# Substitutions in a nanobody against a Spo0E family phosphatase

The nanobody covered a mostly helical surface, part charged and part hydrophobic, on its target, a Spo0E family sporulation regulatory protein-aspartic acid phosphatase from Paenibacillus. All structures and binding outcomes here were computed, not measured.

Target sequence: MQQSEEWECRQKLDVRIEQLRSQMVENGMKYGFLHPSVQHDSRRLDKLILRYYQLERGESPLETKLE

Starting nanobody, the first lead: QVQLQESGGGLVQPGGSLRLSCAASGFTFRSYWMYWVRQAPEKGLEWVSTITSRLGKTYYKDSVKGRFTVSRDNAKNTLYLQMNSLKPEDAAQYYCAKDYLKYSSRPFTNVEFLYRGQGTQVTVSS

Predicted structure:
């Protein structure tokens, strides 16, 4: 079912975003936040975050709660 | 409206303990990374601790590791900070905080851009 597959895609993206953000933070604490690998992870994270907002546009419970 | 309300501050002697609470409303609490930050008189705002949303990972400023424990109860929309073995240098106004957006790629040590509550005062003196 297409709706079921889209829900699973959003859940996988959500998990991947938190994993990458955690990795970026852990490496930043270890090597410094200006370290090239941390900055690389930050750019990758930006792309995933943008995709996440595209998936939640118009249906986000967060938008409803903030209103 | 987004609201963060801290409580549990007070006066304690060195070596004592306090548990801070932060009641959250107006947003999907379980989806946000949450933070404790503090500010001592005549000092800048300082990051203390972070707890992630999904994985429940915790991070601490080095000077509080082993003494402070951050936790959250998503059913009660509440963030906690258990502070043990308090020292005079821990005295500060403590703030519960969150990212403005659900996800952020910014370092969490850049605390000036977090949404903060009103704070609760922790005083450590004999």
């Amino acid at each position: 079912m297409q709706q079921s597959e889209e829900w699973e895609c959003r859940q996988k993206l959500d998990v991947r975003i938190e994993q990458l953000r955690s990795q970026m933070v852990e490496n930043g604490m270890k090597y410094g936040f200006l370290h090239p690998s941390v900055q690389h992870d930050s750019r990758r994270l930006d792309k995933l975050i943008l995709r996440y907002y595209q998936l939640e546009r118009g249906e986000s419970p967060l938008e409803t709660k903030l209103e | 409206q987004v609201q963060l309300q801290e409580s549990g501050g007070g006066l304690v002697q060195p070596g004592g303990s306090l548990r801070l609470s932060c009641a959250a409303s107006g947003f999907t609490f379980r989806s946000y990374w949450m933070y404790w930050v503090r500010q001592a008189p005549e000092k800048g705002l300082e990051w203390v601790s972070t707890i992630t949303s999904r994985l429940g990972k915790t991070y601490y400023k080095d000077s509080v590791k082993g003494r402070f424990t951050v936790s959250r109860d998503n059913a009660k929309n509440t963030l906690y900070l258990q502070m043990n073995s308090l020292k005079p240098e821990d005295a500060a106004q403590y703030y519960c905080a969150k990212d403005y957006l659900k996800y952020s790629s910014r370092p969490f040590t850049n605390v000036e851009f977090l949404y903060r509550g009103q704070g609760t005062q922790v005083t450590v003196s004999s």

One helical stretch of the target presented Asp14, Glu18, Arg21 and Glu26 alongside hydrophobic Ile17, Val25 and Met29. Another supplied Ser42, Leu45, Asp46, Ile49, Tyr52 and Tyr53, with Phe33 in a loop between them. Numbering is sequential along each chain, not an antibody scheme, and every substitution was in the nanobody.

1. The predicted outcome for Thr52→Ile in CDR2 with Tyr103→Thr in CDR3, compared with the starting design, was a large loss. Thr52 had hydrogen-bonded to target Glu18, while Tyr103 had bonded to target Asp14 and rested against Ile17, Ile49 and Tyr52. The variant could not be placed reliably, and losing either the hydroxyl at 52 or the ring at 103 may have been responsible.

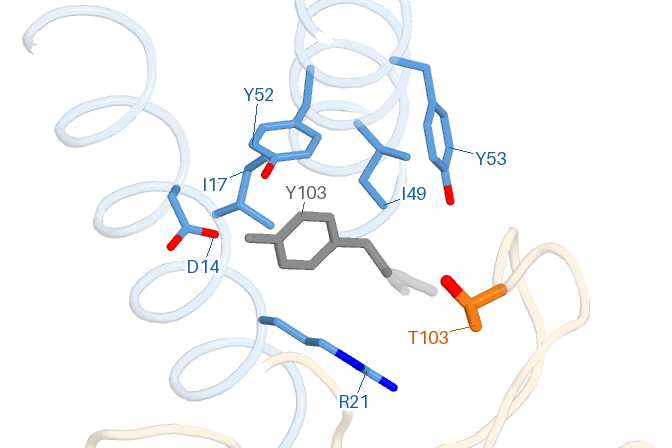
Tyr103→Thr laid onto the earlier pose, with the old side chain gray, the new one orange, and target residues including Asp14, Ile17 and Tyr52 blue. Dashes in these pictures mark polar contacts in a single prediction; the discussion ignores those that don't recur across predictions.

2. The predicted effect of Phe27→Asp in CDR1 with Ser104→Tyr in CDR3 was weaker binding. Phe27 had made no steady target contact, whereas Ser104 had formed a backbone hydrogen bond with target Arg21. No dependable pose emerged. Tyrosine may have crowded the interface, or aspartate may have unsettled CDR1.

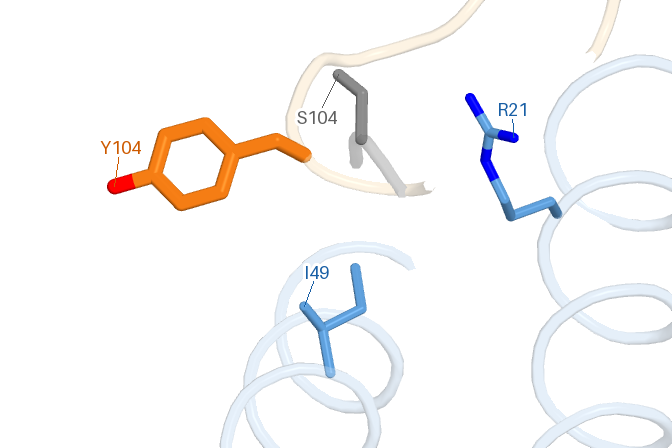
Ser104→Tyr with target Arg21 and Ile49.

3. In silico, affinity with Phe108→Leu in CDR3 improved over the current lead. Phenylalanine had touched target Val25 and Met29, and leucine kept the Val25 contact. A smaller aliphatic side chain may have fitted this hydrophobic patch more comfortably, though the contacts alone did not explain the gain. This variant became the lead.

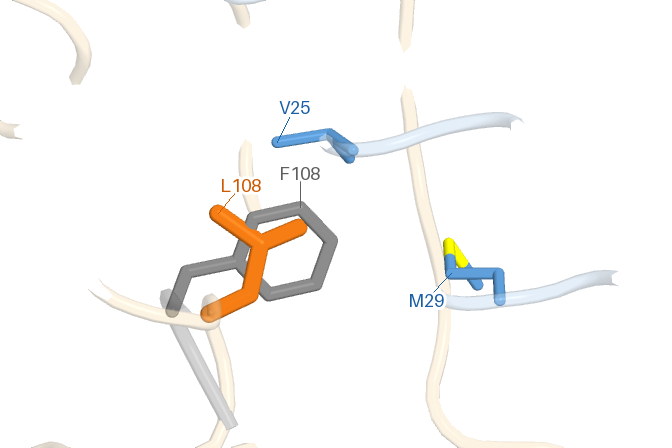
Phe108→Leu with target Val25 and Met29.

4. For Arg54→His in CDR2, predicted binding moved in neither direction. Arginine's salt bridge to target Asp14 became a hydrogen bond, and the backbone bond with target Glu18 persisted. A positive charge here therefore seemed dispensable, and the lead stayed as it was.

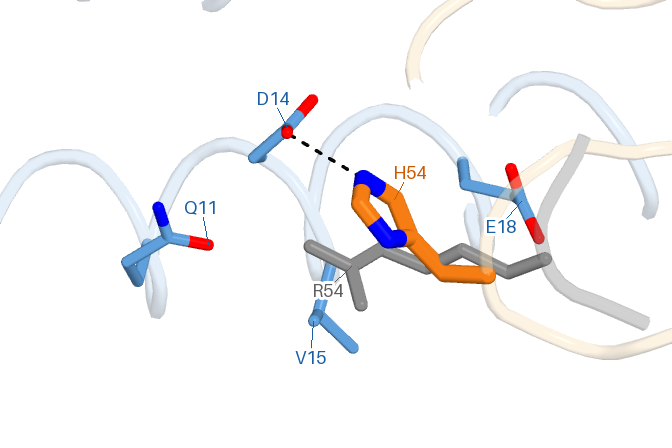
Arg54→His with target Asp14, Val15 and Glu18.

5. Against the current lead, the computed outcome for Ser104→Gly was a large loss. Glycine only grazed target Arg21, losing the backbone hydrogen bond, and neighboring Ser105 lost its backbone bond with target Ser42. Glycine's flexibility may have loosened a loop shape that serine supported.

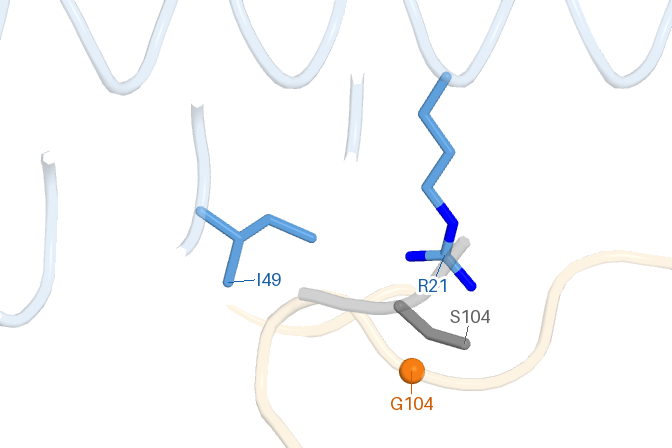
Ser104→Gly with target Arg21 and Ile49.

6. The expected effect of Arg54→Asn with Tyr103→His was stronger binding. Asn54 gave up arginine's target contacts. His103 lost tyrosine's hydrogen bond but still lay against target Asp14, Ile17, Ile49, Tyr52 and Tyr53. Nanobody Lys102 gained a salt bridge to Asp14, perhaps replacing that of Arg54. Both substitutions were carried forward, and neither could be credited alone.

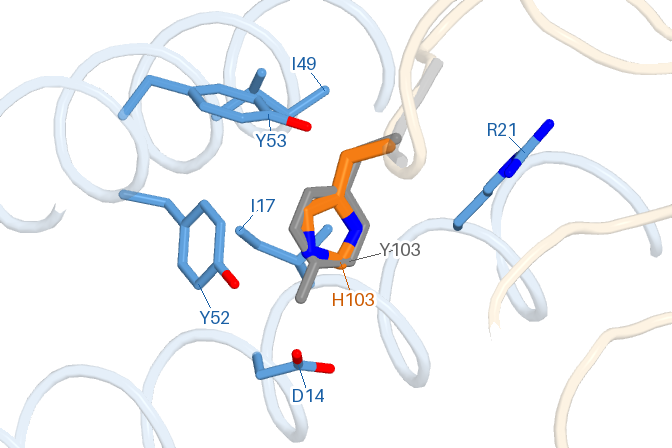
Tyr103→His with target Asp14, Ile17, Ile49 and Tyr52.

7. Modelled affinity with Ser105→Leu in CDR3 declined sharply relative to the current lead. Serine had touched target Leu45, hydrogen-bonded to Asp46 and made a backbone bond with Ser42. The variant had no reliable pose. Leucine, bulkier and lacking a hydroxyl, probably suited this partly polar site poorly.

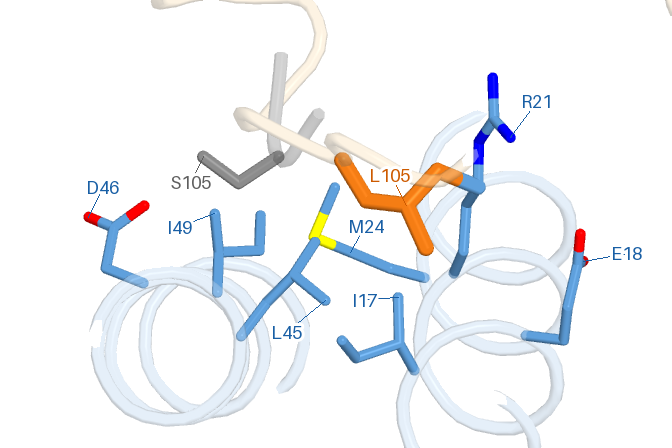
Ser105→Leu with target Arg21, Leu45 and Asp46.

8. For Tyr59→Val in CDR2, predicted binding went steeply downward. Tyrosine had spanned target Val25, Glu26 and Met29 and hydrogen-bonded to Glu26. Valine reached only Met29, and nanobody Pro107 lost contact with target Phe33. The site appeared to need tyrosine's reach, its hydroxyl, or both.

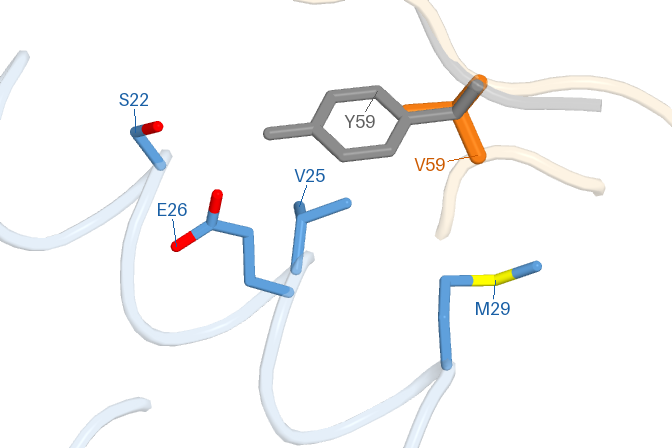
Tyr59→Val with target Val25, Glu26 and Met29.

9. The predicted outcome for Ser53→Thr in CDR2 with Ser104→Leu was a large loss against the current lead. Thr53 hydrogen-bonded to target Glu18, which serine had only brushed. Leu104, however, lost the backbone bond with target Arg21 and scarcely met that residue or Ile49. The resemblance to the glycine variant pointed to position 104, without isolating it.

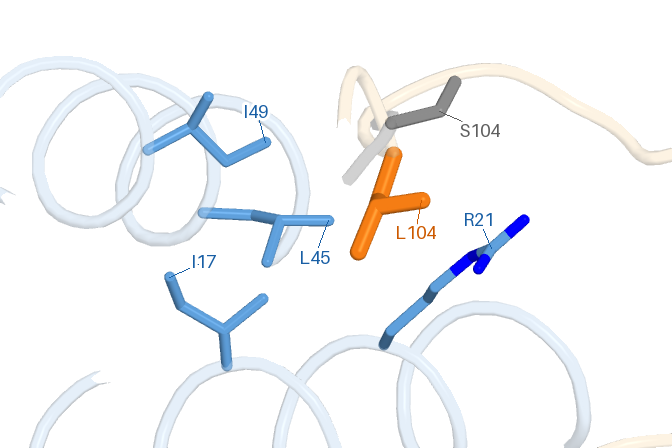
Ser104→Leu with target Arg21 and Ile49.

10. Trp33→Glu in CDR1 with Leu108→Phe was expected to weaken binding. Tryptophan had hydrogen-bonded to target Glu18 and covered Arg21 and Val25. Glutamate formed a salt bridge with Arg21 while nanobody Asp99 lost its own, so one ion pair merely replaced another. Phe108 touched target Arg21 and Val25 instead of Val25 and Phe33. It also reversed an earlier gain, so both changes may have contributed.

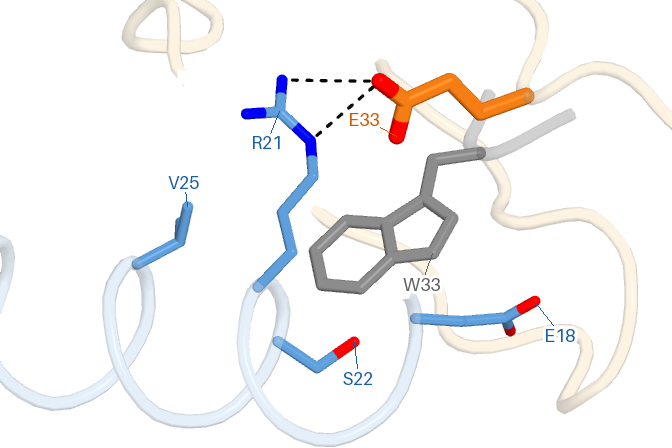
Trp33→Glu with target Glu18, Arg21 and Val25.

11. In silico, affinity with Asn54→His and CDR3's Leu101→Val was on par with the current lead. His54 reached target Asp14 and Glu18, where asparagine had no steady contact, while the shorter Val101 nearly lost touch with target Tyr53. The effects may have cancelled, or both may have been small. Neither substitution was kept.

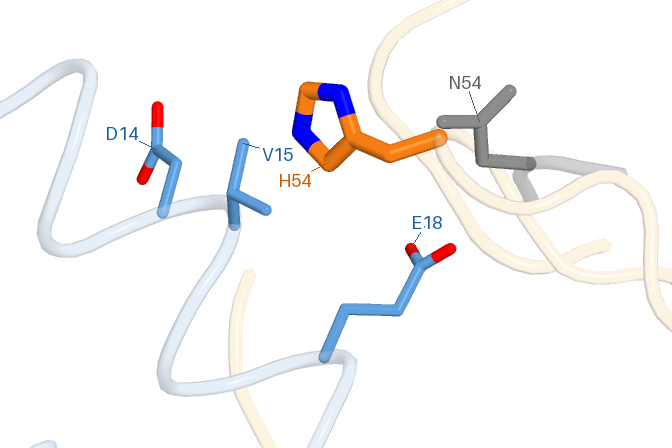
Asn54→His with target Asp14, Val15 and Glu18.

12. For Lys102→Val with His103→Leu in CDR3, computed binding turned sharply downward. Lysine had made a salt bridge to target Asp14 and hydrogen bonds with Tyr52 and Tyr53, while histidine had lain against all three, plus Ile17 and Ile49. The variant's placement was uncertain, but two aliphatic side chains presumably left Asp14 short of polar partners.

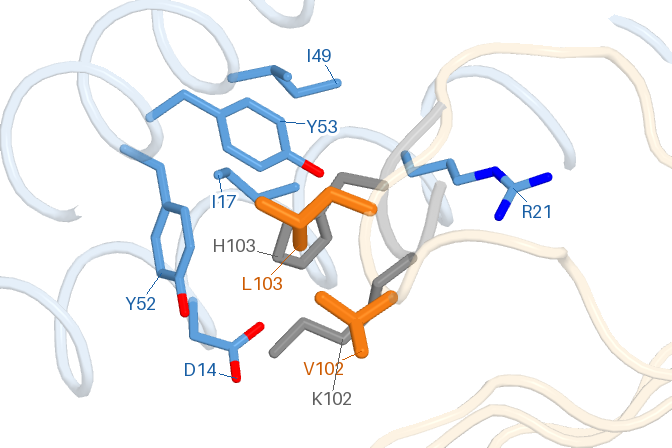
Lys102→Val and His103→Leu with target Asp14, Tyr52 and Tyr53.

13. Compared with the current lead, the modelled outcome for Tyr59→Thr was a large loss. No trustworthy pose was found. Threonine has a hydroxyl, but like valine it was probably too short to reproduce tyrosine's hydrogen bond to target Glu26 or its coverage of Val25 and Met29.

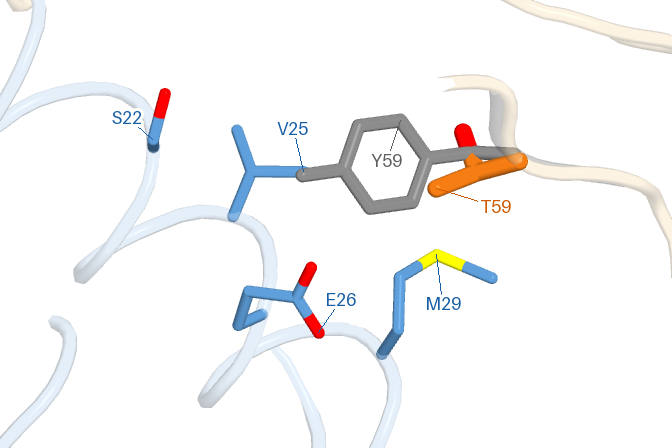
Tyr59→Thr laid onto the earlier pose, with target Val25, Glu26 and Met29.

14. The expected effect of Ser104→Asn with Arg106→Gly in CDR3 was much weaker binding. Ser104 had held the backbone bond with target Arg21, whereas Arg106 had only skimmed target Met24. Without a reliable pose the cause remained open: added bulk at 104 or flexibility at 106 could have disturbed the loop.

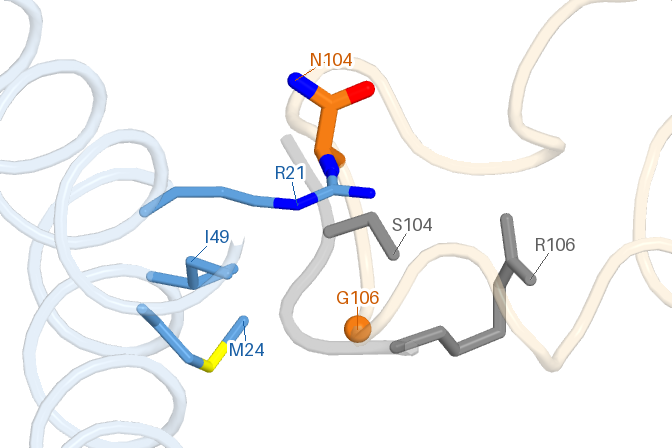
Ser104→Asn and Arg106→Gly with target Arg21, Met24 and Ile49.

15. Computed affinity with CDR1's Tyr35→Thr and Ser104→Leu fell far below that of the current lead. Both original residues had hydrogen-bonded to target Arg21. The variant could not be positioned with confidence, plausibly because two partners of that arginine changed at once.

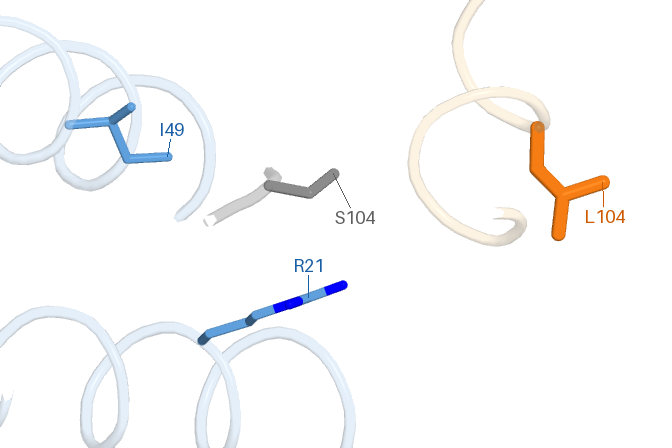
Ser104→Leu laid onto the earlier pose, with target Arg21 and Ile49.

16. For Leu108→Ile with Asn110→Leu in CDR3, predicted binding moved upward. Isoleucine met target Val25 and Met29, where leucine had met Val25 and Phe33. Position 110 had no steady target contact before or after. Isoleucine's branching may have suited the patch, or Leu110 may have helped the loop indirectly. Both were carried forward.

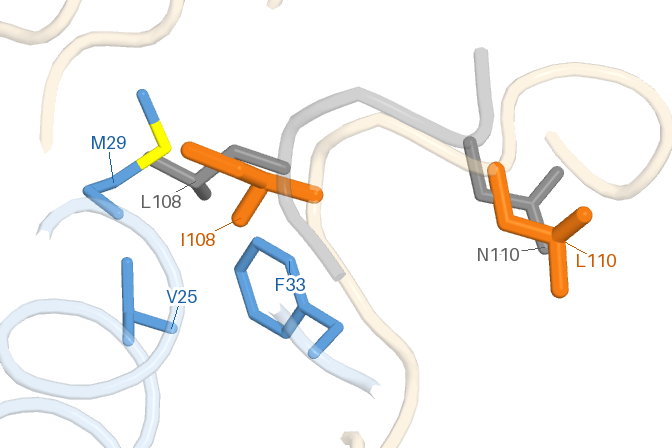
Leu108→Ile and Asn110→Leu with target Val25, Met29 and Phe33.

Variant 16 was the best design overall, differing from the start by Arg54→Asn, Tyr103→His, Phe108→Ile and Asn110→Leu. Its predicted binding ranked far above that of the start, and its interface was modelled with confidence.

Final sequence: QVQLQESGGGLVQPGGSLRLSCAASGFTFRSYWMYWVRQAPEKGLEWVSTITSNLGKTYYKDSVKGRFTVSRDNAKNTLYLQMNSLKPEDAAQYYCAKDYLKHSSRPITLVEFLYRGQGTQVTVSS

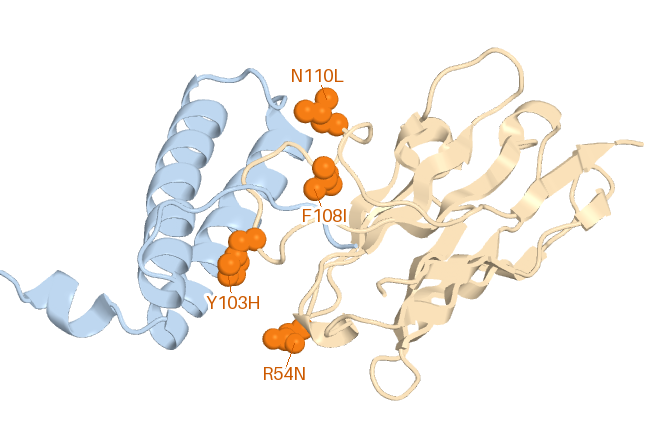
The final complex, with the target pale blue, the nanobody pale orange and side chains that differ from the start as orange spheres.

The predictions favored a binder that surrounded target Arg21 with an aromatic ring (Trp33), a hydroxyl (Tyr35), an acid (Asp99) and a backbone hydrogen bond (Ser104). They favored small, polar serines at both 104 and 105, and a long, hydroxyl-tipped tyrosine at 59 reaching target Glu26. Near target Asp14 and Tyr52, the preferred combination was a positive Lys102 beside a polar ring at 103. The target's Val25 and Met29 patch suited a branched aliphatic residue at binder position 108, while position 54 tolerated several side chains.

The predictions argued against shortening Tyr59 or replacing Ser104 or Ser105. On the less certain evidence of paired substitutions, they also disfavored removing the rings at 33, 35 and 103 or the charge at 102.